# Designing a minibinder for Rhizopus translation machinery-associated protein 22

The target is translation machinery-associated protein 22 from Rhizopus.

Target sequence: MVKDKSAKLEAKLEREIKKKMASRVIIKRNERNKRKCVTSIYGLDIFGVDLKKAAKMFANRFACGSSVAKNNQGQDEIVVQGDFSDELYQLILSNWPNVPEENIDKIEEKKKKKSES

Starting binder: SIIIKEYIEKINRMISMVKEIIIQFKLNPELTQGEKDSYIKTHKGLVKTNDELAKIFAKNGMFKDKELKKQYFRLELYLKLAQEVIDEDARNQ

Backbone model:
Amino acid sequence: MVKDKSAKLEAKLEREIKKKMASRVIIKRNERNKRKCVTSIYGLDIFGVDLKKAAKMFANRFACGSSVAKNNQGQDEIVVQGDFSDELYQLILSNWPNVPEENIDKIEEKKKKKSES
Amino acid sequence: SIIIKEYIEKINRMISMVKEIIIQFKLNPELTQGEKDSYIKTHKGLVKTNDELAKIFAKNGMFKDKELKKQYFRLELYLKLAQEVIDEDARNQ
Repeated sequence: MVKDKSAKLEAKLEREIKKKMASRVIIKRNERNKRKCVTSIYGLDIFGVDLKKAAKMFANRFACGSSVAKNNQGQDEIVVQGDFSDELYQLILSNWPNVPEENIDKIEEKKKKKSES
Repeated sequence: SIIIKEYIEKINRMISMVKEIIIQFKLNPELTQGEKDSYIKTHKGLVKTNDELAKIFAKNGMFKDKELKKQYFRLELYLKLAQEVIDEDARNQ
């Protein structure tokens, strides 16, 4: 009976861990126009990163505005004023070695077509 | 390499120990406070070892190995989960 409950719990734990390991850190470059760019980072908190401390680190490192904000889905993300996609990628890898590089996606979002109002 | 494989095996042994801690706290109603304290001490030791491993892996460029990095991340997630279980138990007395 204890063995059976233990095996079920272990299987559940493995599923939850596998789900978290498949989670993505998304670095999104949002080019609002030719001169204005914002870089956002979603998903760092899933990997145990304190978002406020990270935002402060980014602000100091890049001498720019950096803060925690809500995205359109109401989820916390870090918003960095400027085009820092590559720099953020490298900074994340160096500061949080538990974030696998294969779990980090860099994507680009430009001023959108009609479908994005 | 042989060194990478040895570290992966060490990580897997640590994960097994962390799983046992979680299982005991969640499924064993007969845990004494002394046994809980022993498991908490073991967990703290594993956290310290995990921090030491991160320094070694970073210093020696070992996080370039994808399997080692994956298993290290898995270990860190288990350690966080065990901490949550320990904290929940402490709140419930």

All structures and binding outcomes here are computed predictions, not measurements.

## Helix 3 and the binder's periphery

Is Glu76Thr, in the binder's helix 3, worth making?

Result: Not for binding; no change is expected. Glu76 hydrogen-bonds to the target's Asn98, whereas the shorter threonine only grazes the target's Phe47. That bond appears dispensable. The starting design remains the baseline, the best so far and the one that receives the next mutations.

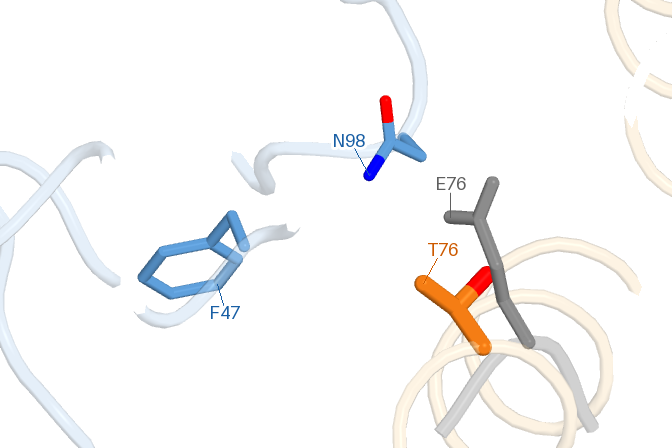
Glu76Thr near the target's Phe47 and Asn98, with the old side chain gray, the new one orange and target residues blue. The close-ups each come from a single predicted structure, whose polar contacts are dashed; the text counts only contacts that most of the models share.

Does a design with Glu20Lys and Asp51Lys improve binding?

Result: No; predicted binding is neither better nor worse. These positions, in helices 1 and 2, make no lasting contact with the target before or after, which may be why reversing their charges matters so little. Neither mutation is kept.

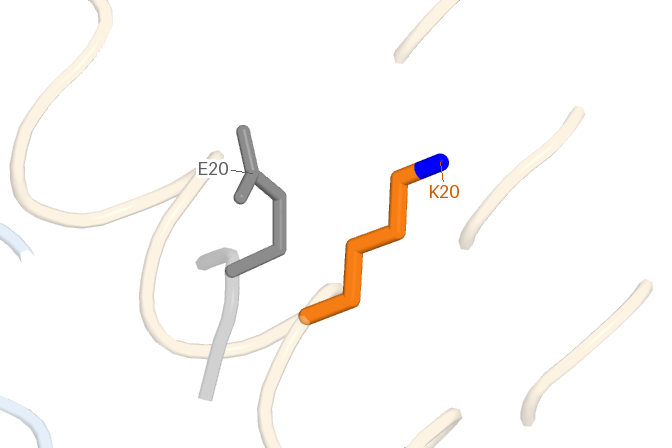
Glu20Lys, with no target residue close enough to draw.

Are Phe63Lys and Lys69Gln bad news for binding?

Result: No, the prediction is neutral. In the binder's loop, Lys63 rests against the target's Pro97 as phenylalanine did. In helix 3, Gln69 gives up lysine's hydrogen bond to the target's Val99 backbone and its packing against Val99 and Pro100, only brushing Pro97 and Asn98. The baseline stands.

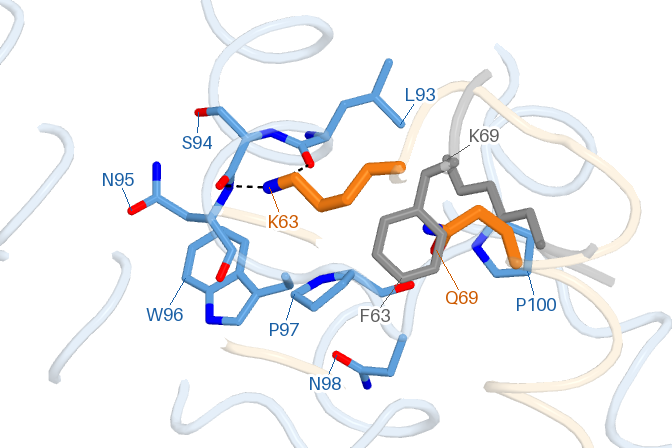
Phe63Lys and Lys69Gln beside the target's Trp96, Pro97, Asn98 and Pro100.

## The faces of helices 1 and 3

Is Glu76Phe worth making?

Result: Probably, yes; a gain in binding is predicted. The ring trades the hydrogen bond to the target's Asn98 for packing against its Phe47 and Gly48, while the binder's Lys69 loses its bond to the target's Val99 backbone. A large nonpolar side chain seems to cover a patch that threonine hardly reaches. This design becomes the baseline.

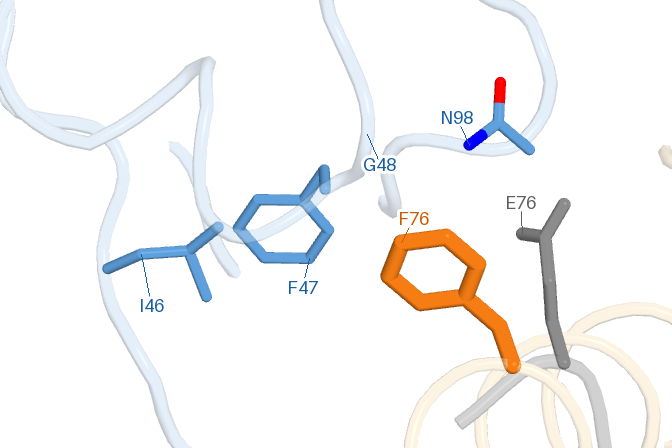
Glu76Phe with the target's Ile46, Phe47, Gly48 and Asn98.

Do Ile22Met and Arg74Phe represent an improvement?

Result: No, a large regression is predicted. Met22 in helix 1 keeps the contact with the target's Leu13. Phe74 in helix 3 lies against the target's Ile17 and Met21 but cannot form arginine's salt bridge to Glu14, and the binder's Tyr78 also loses its hydrogen bond to that glutamate.

Elsewhere, the binder's Lys70 leaves the target's Met21, Lys69 regains its backbone bond, and Leu81 reaches the target's Leu13. Depriving Glu14 of two polar partners is the likeliest cause, though neither mutation is tested alone. Both are dropped.

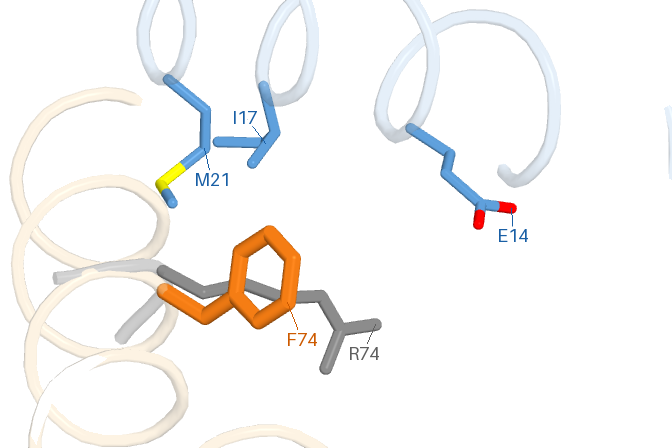
Arg74Phe with the target's Glu14, Ile17 and Met21.

Do Lys26Phe and Ala58Leu harm binding?

Result: No, their predicted effect is neutral. Phe26 in helix 1 meets the target's Leu9, as lysine did. Leu58 in helix 2 sits against the target's Pro97, which alanine scarcely reached. Extra nonpolar bulk brings no evident benefit here, and the baseline stays.

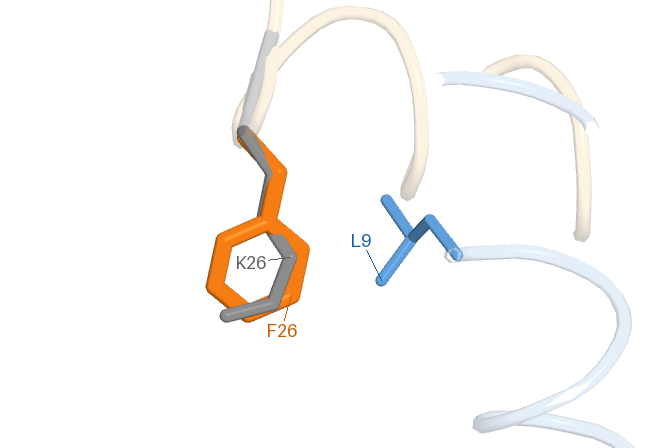
Lys26Phe beside the target's Leu9.

Are Lys70Gln and Phe76Lys worth making?

Result: Probably not; binding is predicted to fall. Gln70 in helix 3 preserves the contact with the target's Met21. Lys76, however, gives up the ring's packing on the target's Phe47 and Gly48 and only skims Gly48 and Asn98. That loss plausibly explains the decline, although the mutations come together. Neither is kept.

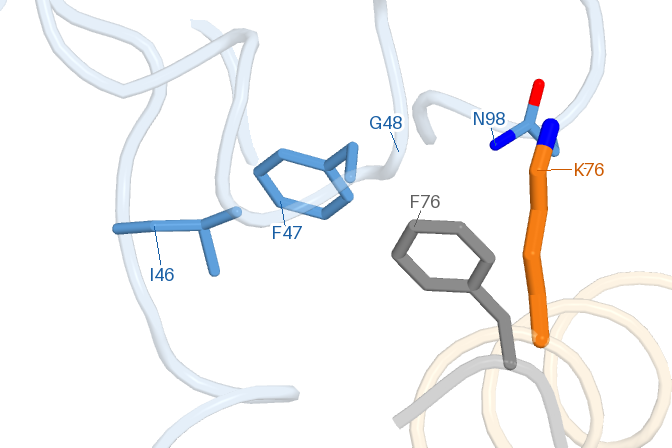
Phe76Lys with the target's Ile46, Phe47, Gly48 and Asn98.

Does a design with Lys26Leu and Phe73Trp bind better?

Result: No, it is predicted to bind less well. Leu26 still touches the target's Leu9. Trp73 in helix 3 keeps the target's Met21 and Phe47 and adds Ile46, so lost contacts do not explain the outcome. Tryptophan may be too bulky here, but its effect is not isolated. The baseline is unchanged.

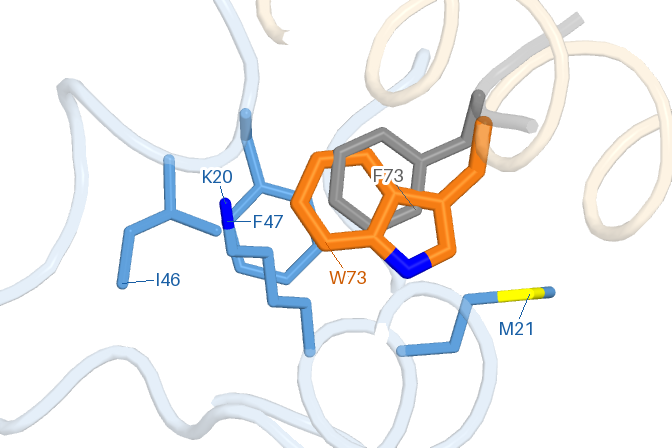
Phe73Trp with the target's Lys20, Met21, Ile46 and Phe47.

## The binder's loops and the target's Asn98 region

Are Tyr39Leu and Asp65Asn bad news for binding?

Result: No, they are computed to be neutral. Position 39 in helix 2 and position 65 in a loop have no stable contact with the target in either form. Neither mutation is carried forward.

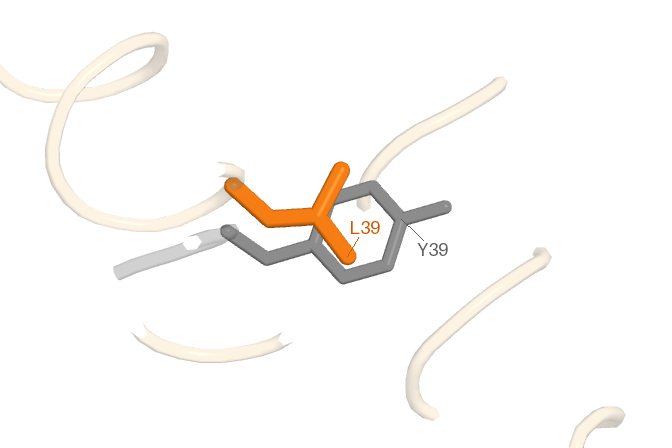
Tyr39Leu, with no target residue within drawing range.

Is Glu30Asp worth making?

Result: Not for binding, which is expected to stay the same. The mutation shortens a loop side chain while keeping its charge, and neither version holds a contact with the target. The baseline stays.

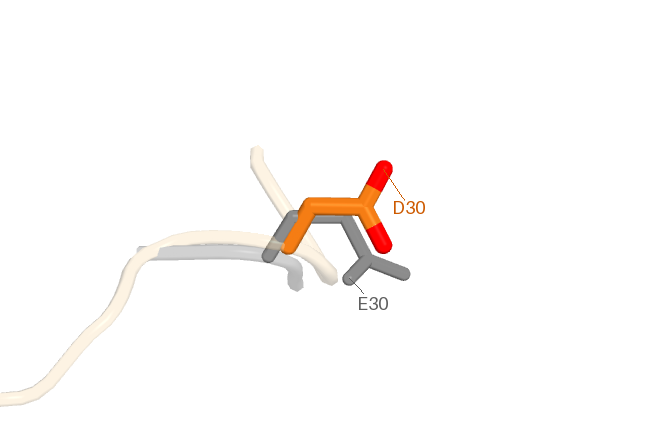
Glu30Asp, with no target residue near enough to show.

Do Ala54Tyr and Lys69Arg improve binding?

Result: Yes, a large improvement is predicted. Ala54 in helix 2 has no consistent target contact, but tyrosine reaches the target's Asn98, packing against it and forming a hydrogen bond. In the baseline, Lys69 hydrogen-bonds to the target's Pro97 backbone. Arg69 loses that bond, keeps the packing on Asn98 and Pro100, and adds a salt bridge to the target's Glu102.

Both long side chains find complementary polar partners, so either or both could account for the gain. This design becomes the baseline.

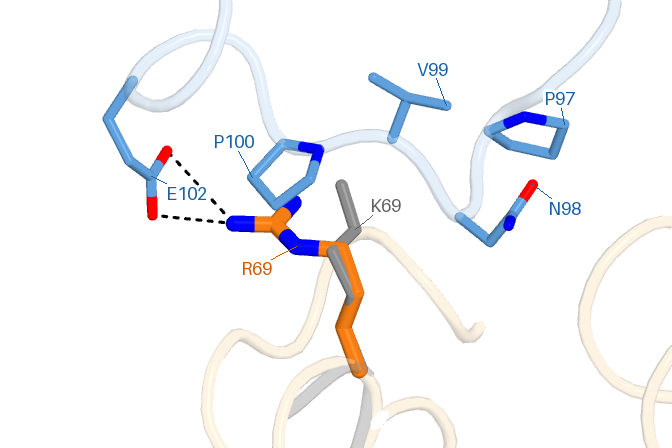
Lys69Arg with the target's Pro97, Asn98, Val99, Pro100 and Glu102.

## Around the target's Met21, Phe47 and Pro97

Are Tyr39Leu and Leu77Phe bad news for binding?

Result: Yes, predicted binding suffers. Position 39 still makes no lasting target contact. In helix 3, Phe77 keeps the target's Lys20 and Met21 but exchanges Ile17 for Ile46. The binder's Phe73 shifts from the target's Met21 toward Asn98, and the binder's Lys19 loses its salt bridge to the target's Glu10, despite new packing by the binder's Ile23 and Tyr78. Since Tyr39Leu appeared harmless earlier, Phe77 is the likelier cause. Both are dropped.

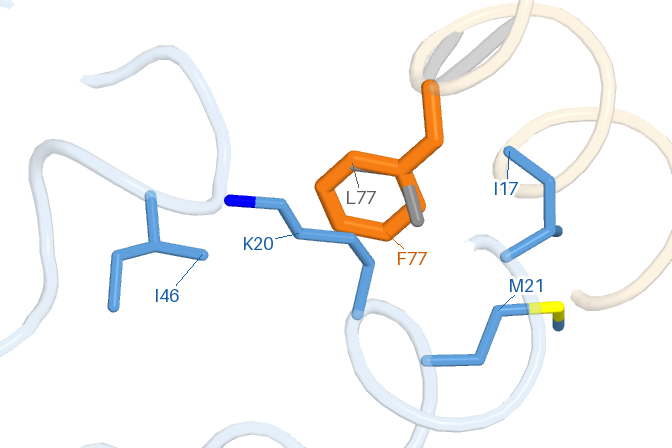
Leu77Phe with the target's Ile17, Lys20, Met21 and Ile46.

Are Glu9Lys and Leu77Phe worth making?

Result: Probably not; weaker binding is predicted. Position 9 in helix 1 has no settled target contact either way. Phe77 now retains all of leucine's partners and adds the target's Ile46, while the binder's Phe73, Arg74 and Tyr78 gain contacts too. The contacts do not explain the decline, though crowding between the rings at 73 and 77, one helical turn apart, might. The baseline stands.

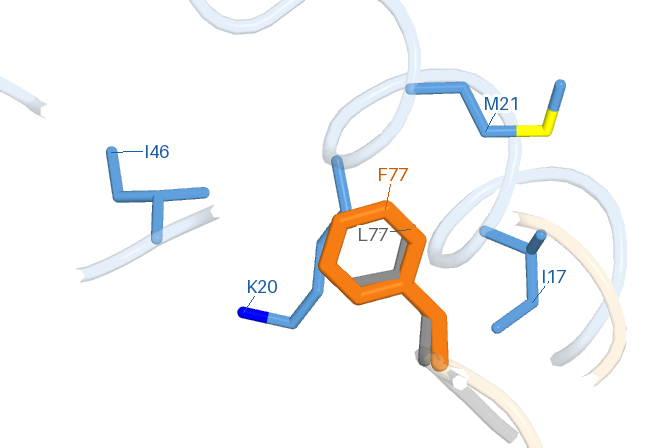
Leu77Phe, from the design with Glu9Lys, beside the target's Ile17, Lys20, Met21 and Ile46.

Does Phe76Ile represent an improvement?

Result: No; modelled binding is neither better nor worse. Isoleucine loses the target's Gly48 but stays against Phe47, suggesting that this site needs a sizeable nonpolar group, not necessarily a ring. Phe76 is retained.

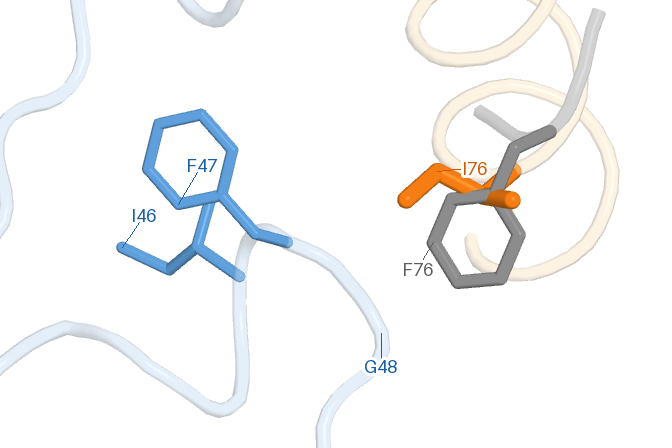
Phe76Ile with the target's Ile46, Phe47 and Gly48.

Is Phe63Glu bad news for binding?

Result: Yes, predicted binding suffers greatly. Phe63 lies against the target's Pro97 and Asn98, whereas glutamate holds no contact. The binder's Tyr54 and Arg69 also lose, respectively, their hydrogen bond and packing with Asn98, though Tyr54 picks up Pro97.

Lysine kept the Pro97 contact in an earlier design, so an aromatic ring may not be essential. Glutamate's shorter nonpolar stem and negative charge, near the target's Glu101 and Glu102, may suit this loop poorly. The mutation is dropped.

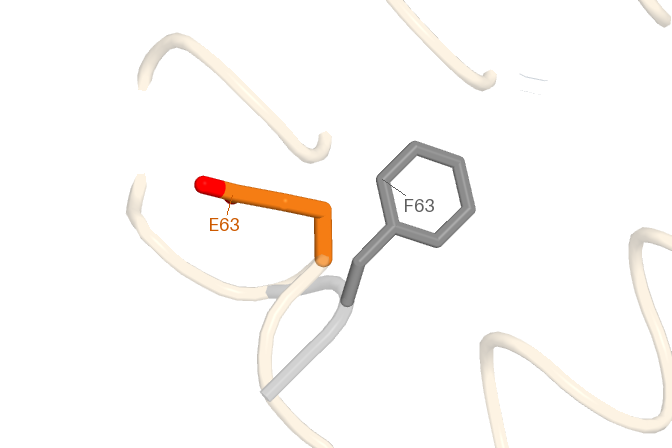
Phe63Glu, with the old binder overlaid on the new pose and no target residue close enough to draw.

Are Phe73Leu and Leu77Phe worth making?

Result: Probably, yes; stronger binding is predicted. Leu73 keeps the target's Met21 and Phe47 and exchanges Ile46 for Pro100. Phe77 leaves the target's Ile17, keeps Lys20 and Met21, and gains Ile46 and Phe47. The binder's Arg74 now covers Ile17, and its Tyr78 adds packing against the target's Leu13 and Glu14.

Both designs with phenylalanine at 73 and 77 fared worse, so the smaller leucine may make room for the new ring. Phe73Leu is never tested alone, however. Both mutations are kept.

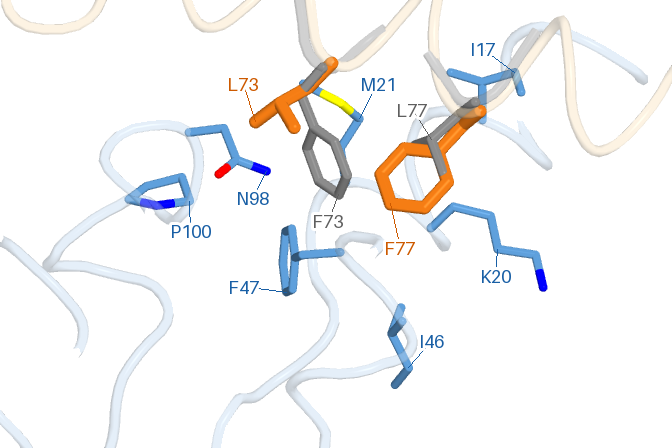
Phe73Leu and Leu77Phe with the target's Ile17, Lys20, Met21, Ile46, Phe47, Asn98 and Pro100.

## What the predictions favor

This last design is the best overall, carrying Ala54Tyr, Lys69Arg, Phe73Leu, Glu76Phe and Leu77Phe. It is predicted to bind far better than the start, with a confidently modelled interface.

Final binder: SIIIKEYIEKINRMISMVKEIIIQFKLNPELTQGEKDSYIKTHKGLVKTNDELYKIFAKNGMFKDKELRKQYLRLFFYLKLAQEVIDEDARNQ

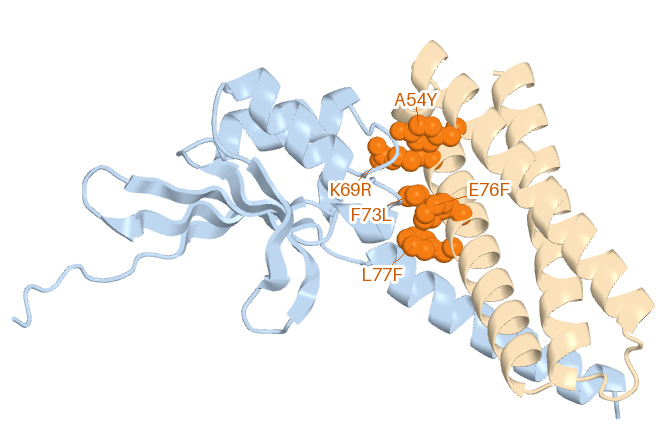
The whole final complex, with the target pale blue, the binder pale orange and side chains that differ from the start as orange spheres.

The predictions favor a nonpolar face on helix 3 against the target's Met21, Ile46 and Phe47: leucine at 73 paired with phenylalanine at 77, and phenylalanine or isoleucine at 76. Beside it, the binder's Arg74 and Tyr78 supply polar partners for the target's Glu14. On helix 1, Lys19 pairs with the target's Glu10 and Glu14, while Ile22, Lys26 and Leu27 lie along the target helix from Lys5 to Leu13.

At the target's Pro97 to Glu102 stretch, the predictions favor Tyr54 for hydrogen bonding, Phe63 for packing, and Arg69 for salt bridges to Glu101 and Glu102. They argue against glutamate at 63 and phenylalanine at both 73 and 77. Less certainly, because these mutations came with others, they also disfavor tryptophan at 73, phenylalanine at 74 and lysine at 76.